The site on ComG operon protein 7 (ComGG) from Aureibacillus halotolerans posed a problem of mixed chemistry. Its helical face and the adjoining strands and loops set aromatic and aliphatic side chains among polar and charged ones, so a binder had to cover nonpolar surface without stranding groups that need water or a partner. All structures and binding effects described here were computed, not measured.

The target sequence, possibly one domain of the protein, was: MSEERMIYLDQLLHYGAAYTVHLIQKEQTEEQRWPEESWKETMTFDEGTITSTIEPDASELLQVTIKAEGHHEEWARAHFSYDIELEKVIEWRAY

The starting design, a 93-residue minibinder, was: NLKEKVKKAIEEALGVKVKLLSPEYFEDEDEPGRRLYAILFEDEDGKIRFIAAVYDKDKGEFERYPELKDNKLKMIDEDDIPEEILEIFELLI

A model of the two together, with the target as the first chain:
């Protein structure tokens, strides 16, 4: 995988993460509830696909996995926790 | 607050009204002090825009930032970062 494609996949991961945080915050504001089951979102671009999976864990934590799939069977993945009370991303890790 | 300051700065830089969705930052545990700041917003047409910049605390400078426009993510070299965009990210530091 070229350096440019790795950078592009990393940027898709961060876009997916930012968008997923937005969706979590929107759900909190509109429903005043958290998902009780896993929640999945998929976004498609010309250059690839982002899939986010949101899983409840502890009473105030959501575990989020972002997968970015590009062309040529290339992919990258990131994971982070979202702290509901602090409204903050923590423990970000990319693979 | 910070969200209102960021929203106003984006609107001034772009000359249009926007709906701020998120300023966030991400920091890999293996690279402390190197943060990606991300700003997600809706433009006046309801299209989602994404701008980001990587700040390296040890160098005290921004590196690469992507821009999402028209469903394409575009790399922008740090030498090509518009001053108005840099000023927005400087609010987040």
């Amino acid at each position: 995988m070229s350096e440019e494609r790795m950078i592009y996949l990393d940027q898709l991961l961060h876009y997916g993460a930012a968008y997923t945080v937005h969706l979590i915050q929107k759900e909190q504001t509109e429903e005043q509830r958290w998902p009780e089951e896993s929640w999945k979102e998929t976004m498609t671009f010309d250059e690839g696909t982002i899939t986010s999976t949101i899983e409840p864990d502890a009473s105030e934590l959501l575990q989020v996995t972002i997968k970015a799939e590009g062309h040529h069977e290339e992919w990258a993945r990131a994971h982070f926790s979202y702290d509901i009370e602090l409204e903050k991303v923590i423990e970000w890790r990319a693979y | 607050n910070l969200k209102e300051k960021v929203k106003k700065a984006i609107e001034e830089a772009l000359g249009v009204k926007v709906k701020l969705l998120s300023p966030e930052y991400f920091e890999d545990e293996d690279e402390p002090g190197r943060r990606l700041y991300a700003i997600l917003f809706e433009d006046e047409d309801g299209k989602i825009r994404f701008i980001a910049a990587v700040y390296d605390k040890d160098k005290g400078e921004f590196e690469r930032y992507p821009e999402l426009k028209d469903n394409k993510l575009k790399m922008i070299d740090e030498d090509d970062i518009p001053e108005e965009i840099l000023e927005i990210f400087e609010l987040l530091i």

This design laid a five-stranded sheet against the target helix. Each candidate carried several binder replacements and was compared with the parent, the best design up to that point.

I48→R with F50→M lowered predicted affinity. On the third strand, I48 had rested against target Y15 and Y19, and F50 against target H14 and Y15. Arginine exchanged its ring contacts for a hydrogen bond to the backbone of target T44, while methionine retained only Y15. Poorer coverage of these rings probably cost more than the new bond returned.

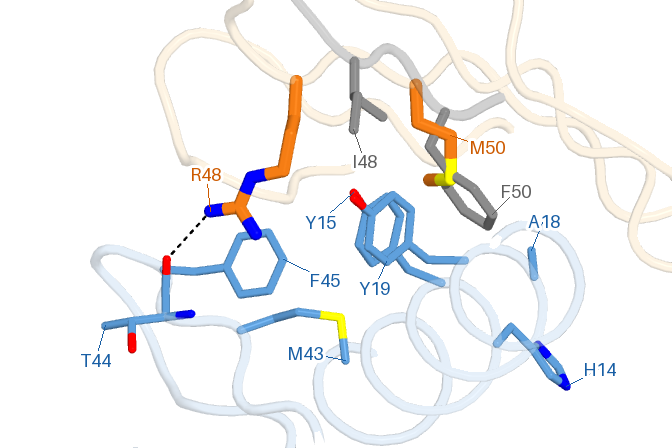
I48→R and F50→M near target H14, Y15, Y19 and T44, with old side chains in gray, new ones in orange and target residues in blue. Only one of the repeated predictions is pictured each time, with dashes for its possible hydrogen bonds; the text follows the consensus of the predictions, so the two can differ.

The predicted outcome of E24→I, E27→R, L40→F and K72→Q was a large loss. E24 had touched target V21, and L40 had lain against target Y15 and Y19; the other two residues were peripheral. The candidate could not be placed reliably on the target, so crowding by the larger ring at position 40 remained only a possibility.

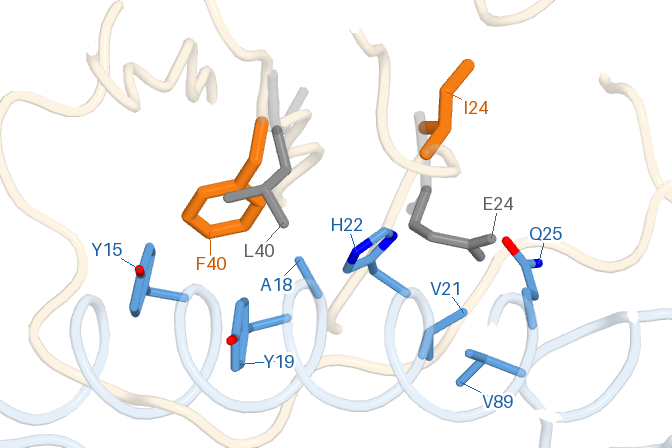
L40→F and E24→I near target Y15, Y19 and V21, with the variant overlaid on the parent's pose.

For E27→Q, G60→D and R64→K, the computed result relative to the parent was a loss. Only R64, on the fourth strand, had made a substantial contact, with target I7. Lysine preserves its charge but lacks the flat guanidinium group. With no dependable model of the complex, the cause was unresolved.

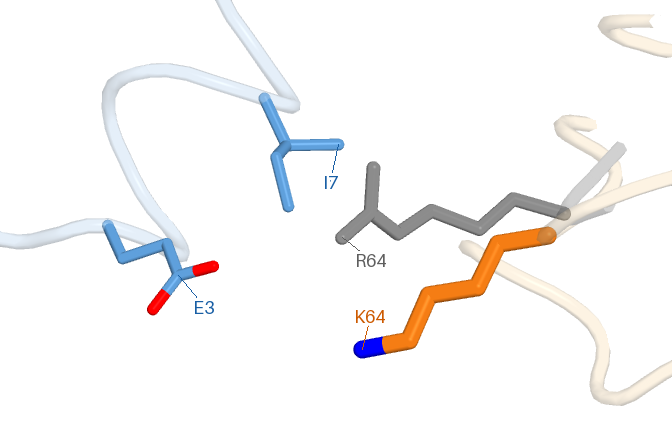
R64→K near target E3 and I7.

K3→M, L40→I, F50→L and K72→N sharply reduced predicted binding. The lysines had only grazed the target, whereas L40 and F50 both met target Y15. Reshaping both hydrophobic residues at once may have loosened that patch, but the binding geometry was too uncertain to tell.

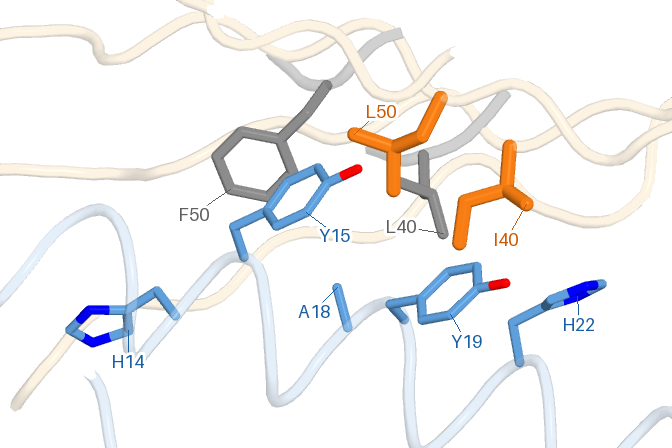
L40→I and F50→L near target H14, Y15 and Y19.

L20→F, E24→L, E42→D and A52→G were predicted to make a far better binder. L20, on the first strand, had lacked a stable contact; phenylalanine reached target H22, Q25, K26 and T29. L24 covered target A18 as well as V21, a nonpolar pair suited to leucine. On the second strand, D42 formed a hydrogen bond to target H22 and a salt bridge to K26, neither of which the longer glutamate had made. Position 52 stayed out of contact.

Binder S22 also gained hydrogen bonds to target H22 and Q25, while binder L21 lost its contact with H22. The gain plausibly came from fuller engagement of this end of the helix, although no replacement was isolated. This candidate became the parent.

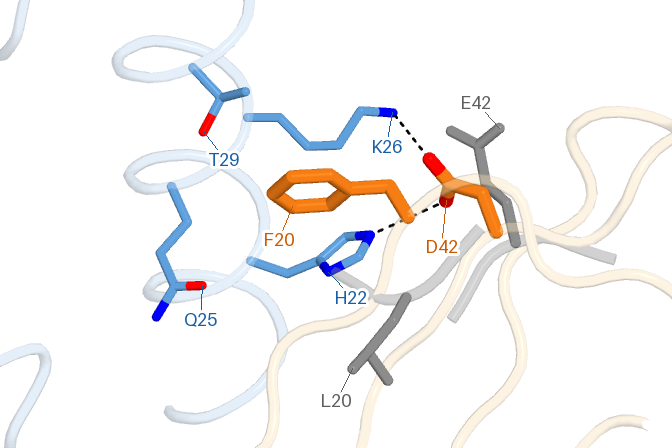
L20→F and E42→D near target H22, Q25, K26 and T29, with the old binder overlaid on the new pose.

Predicted binding worsened greatly with F50→S and L73→V. Serine still touched target Y15 but no longer reached A18. On the fifth strand, valine kept the backbone hydrogen bond to target E47 but contacted Y15 in place of L12. Both smaller side chains probably left space unfilled, despite new contacts between binder P66 and target Y15.

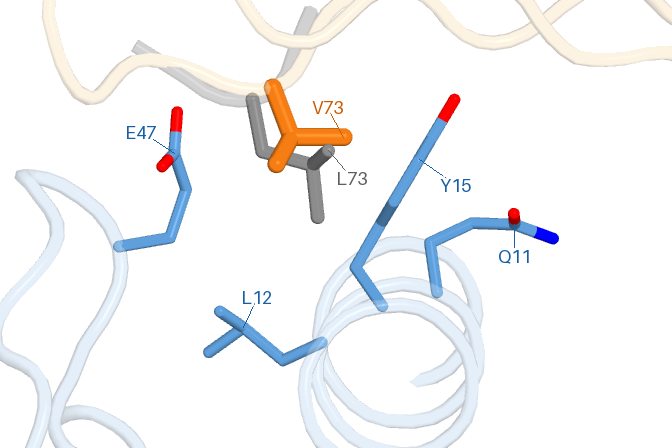
L73→V near target L12, Y15 and E47.

E29→Q, L36→F, F41→V and I48→A strongly lowered predicted affinity. Glutamine removed a negative charge near target E91, which in principle should relieve repulsion. However, L36 had contacted target H14, I48 had contacted target Y19, and F41 had brushed target H22. Truncating I48 may have uncovered the tyrosine, though no trustworthy pose emerged to show it.

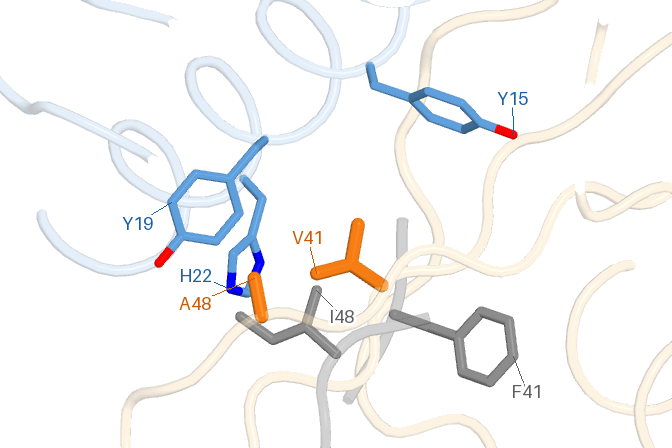
I48→A and F41→V near target Y15, Y19 and H22.

The modelled outcome of S22→G, A38→P and F50→I was a large loss. Glycine removed the hydrogen bonds to target H22 and Q25. P38 gained contact with target Y15 and A18, but I50 lost A18, and binder L24 came away from target A18 and V21. Glycine and proline both tend to destabilize strands, so sheet distortion may have added to the damage.

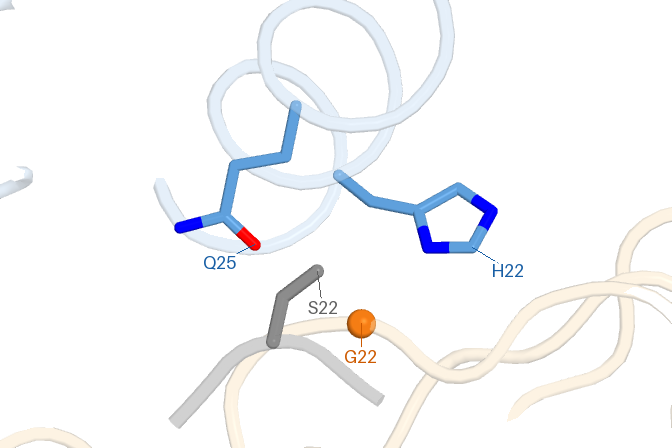
S22→G near target H22 and Q25.

For F26→E, D28→Q and Y65→L, the predicted result was a loss. F26, on the first strand, had been surrounded by target H14, A17, A18, V89 and W92; glutamate held none of them. L65 lost target Q11, and the binder shifted. Q28 kept target W92 and hydrogen-bonded to the backbone of V89, but this apparently could not offset removing a ring from a largely nonpolar pocket.

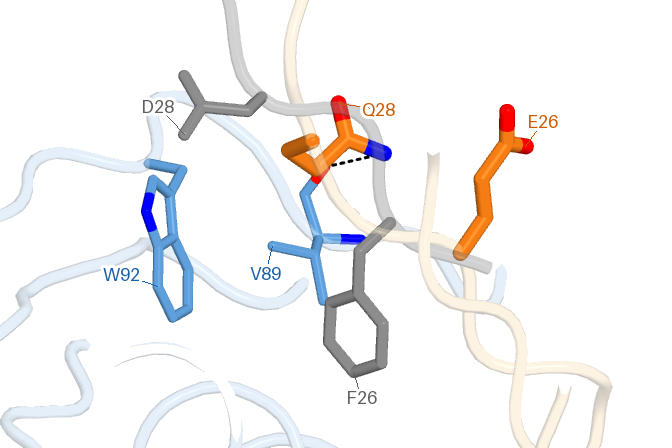
F26→E and D28→Q near target V89 and W92, with the old binder overlaid on the new pose.

Y25→W, L40→Q, F41→V and F50→Y greatly reduced computed binding. Positions 25 and 41 had been marginal, and Y50 retained target Y15 and A18. Q40 kept target Y19 and H22 but lost Y15 and A18, and binder F26 also lost A18. An amide and an added hydroxyl may have been poorly satisfied in this nonpolar patch.

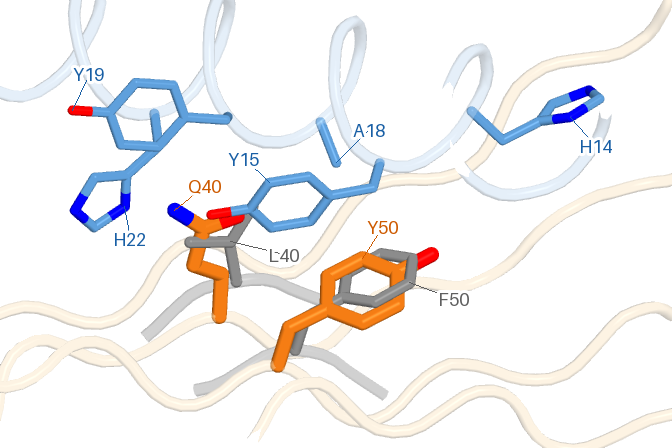
L40→Q and F50→Y near target Y15, A18, Y19 and H22.

F20→S, D28→F, E29→N and N71→Y were predicted to leave a far poorer binder. Serine removed the ring that had spanned target H22 to T29. The other replacements altered loops, where D28 and E29 had met target W92 and N71 had met target F45. Placement of the binder became uncertain, and the effects could not be separated.

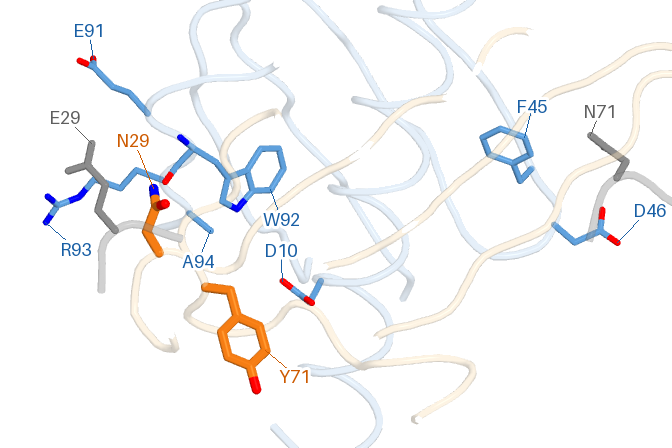
N71→Y and E29→N near target F45, E91 and W92, with the variant overlaid on the parent's pose.

Predicted binding improved with L40→I and M75→P. Isoleucine retained target A18, Y19 and H22 but gave up Y15, and proline lost a faint contact with target Q11. Binder Y65 and P66 now engaged target Y15, and binder N71 hydrogen-bonded to the backbone of target T44. Isoleucine favors strands and may have helped seat the sheet, but it had also appeared in an earlier losing candidate, so neither replacement could be credited alone. Both were carried forward.

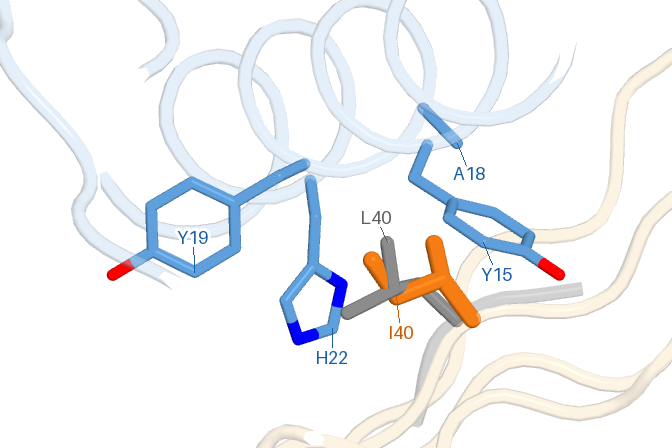
L40→I near target Y15, A18, Y19 and H22.

F26→L, E27→K and D42→N lowered predicted affinity by a wide margin. E27 had been peripheral, but leucine offered less surface to the pocket beside target W92, and neutral asparagine could not preserve the salt bridge to target K26. Weakening two separate anchors was a plausible cause, though the complex was not reliably modelled.

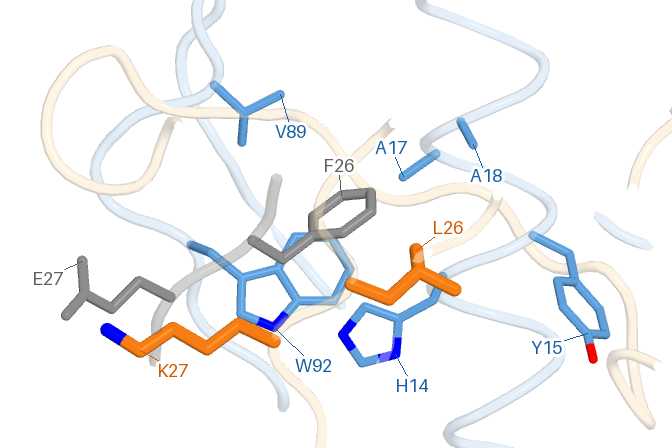
F26→L and E27→K near target A17, A18, V89 and W92, with the variant overlaid on the parent's pose.

The predicted outcome of Y25→V, P66→V and N71→G was an improvement. V25 gave up a hydrogen bond to target K88, V66 kept target Q11 but lost a backbone bond to Y15, and G71 shed bonds to target T44 and D46. These local losses did not explain the gain. Elsewhere, binder F26 traded target H14 for V21 and F80, and binder L36 reached target W92, suggesting better nonpolar packing. This candidate became the parent.

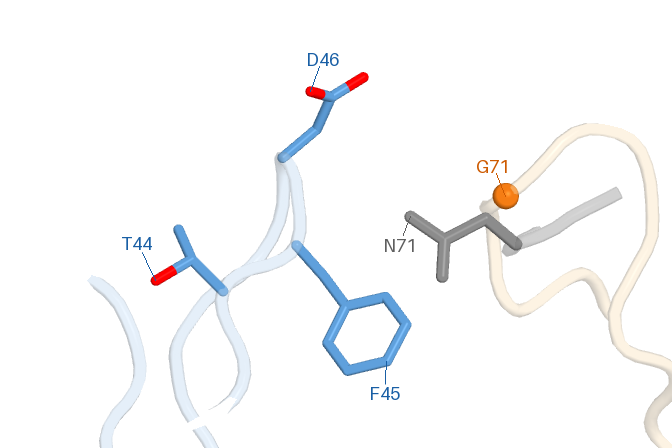
N71→G near target T44, F45 and D46.

For L36→Y with F41→Y, the computed result was essentially a wash. Y36, on the second strand, preserved the contacts with target H14 and W92 and added a hydrogen bond to target D10, while position 41 remained marginal. The new bond may only have repaid the cost of removing water from its partners. The parent was retained.

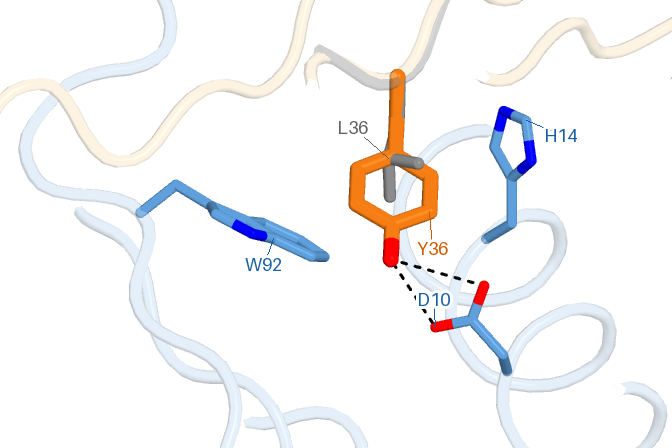
L36→Y near target D10, H14 and W92.

F20→S, A38→I, I40→H and F50→S severely reduced predicted binding. The serines removed rings from both the target H22–T29 patch and the H14–A18 patch. Histidine introduced polarity beside target Y19, and isoleucine added bulk near A18. No credible arrangement of the complex resulted, leaving the individual costs unknown.

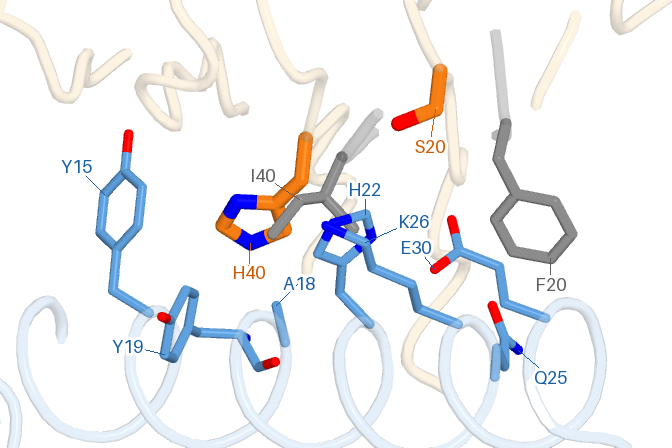
I40→H and F20→S near target A18, Y19, H22, Q25 and K26.

D28→Y with D42→A was predicted to leave a far poorer binder. Alanine could make neither the hydrogen bond to target H22 nor the salt bridge to K26, and tyrosine was much bulkier than the aspartate beside target W92. The pose was uncertain, but the result agreed with the earlier loss involving D42→N in suggesting a role for the carboxylate.

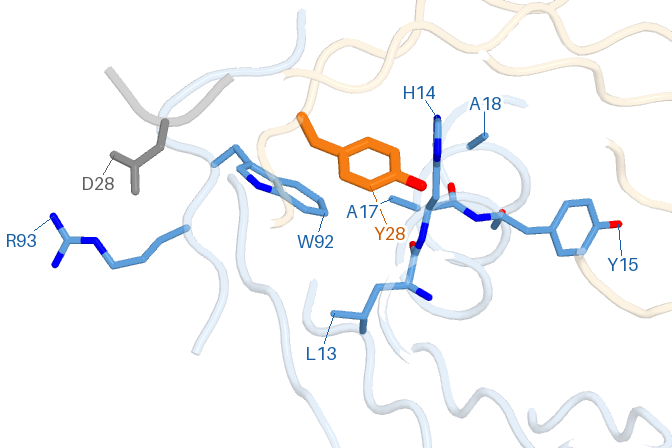
D28→Y near target W92 and R93, with the variant overlaid on the parent's pose.

Predicted binding worsened markedly with F20→Y, L36→K, F41→L and L73→Q. Y20 hydrogen-bonded to target E30 but left H22, Q25 and T29. K36 formed a salt bridge to target D10 but lost W92, and L41 stayed marginal. Q73 lost side-chain contact with target L12, Y15 and F45, and binder F26 withdrew from target A18, V21 and F80. The new polar bonds apparently did not compensate for the lost packing.

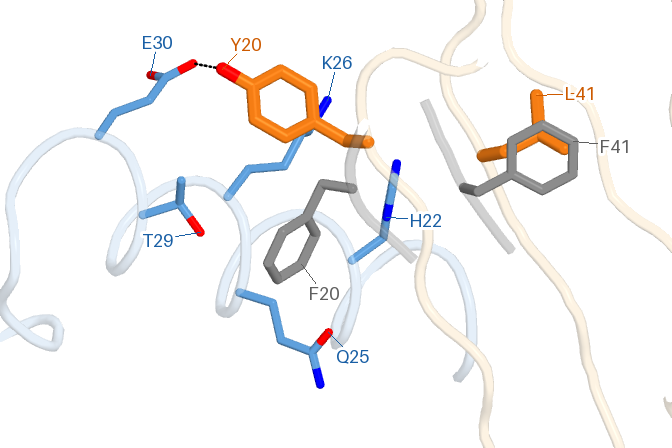
F20→Y and F41→L near target H22, Q25, K26, T29 and E30.

The best design overall came from the Y25→V, P66→V and N71→G candidate, which inherited L20→F, E24→L, E42→D, A52→G, L40→I and M75→P. It was predicted to bind far better than the starting design, with a confidently modelled interface.

Its sequence was: NLKEKVKKAIEEALGVKVKFLSPLVFEDEDEPGRRLYAIIFDDEDGKIRFIGAVYDKDKGEFERYVELKDGKLKPIDEDDIPEEILEIFELLI

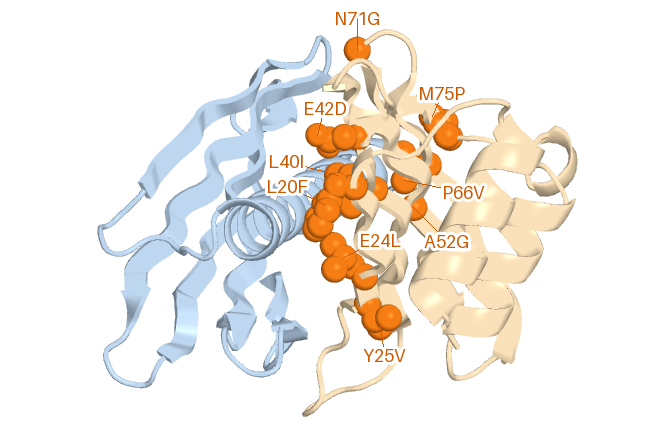
The final complex, with the target in pale blue, the binder in pale orange and side chains that differ from the start as orange spheres.

The predictions favored a binder that covered the target helix with nonpolar side chains. Phenylalanine suited binder position 26, in the pocket lined by target A17, A18, V21, F80, V89 and W92; position 50, over target H14, Y15 and A18; and position 20, along target H22, Q25, K26 and T29. Aliphatic residues filled the remainder: L24 at target A18 and V21, I40 at A18, Y19 and H22, I48 at Y15, and L73 at L12, Y15 and F45. Position 36 accommodated leucine or tyrosine.

The favored polar contacts flanked this core, chiefly binder S22 with target H22 and Q25, and binder D42 with target H22 and K26. Binder R34 and R64 paired with target D10, binder D30 with target R93, and binder K72 with target D46, although the value of these bridges was not established. Because replacements came in groups, these preferences remained inferences. The predictions argued against shrinking the three phenylalanines, neutralizing D42, or trading nonpolar coverage for an extra hydrogen bond or salt bridge.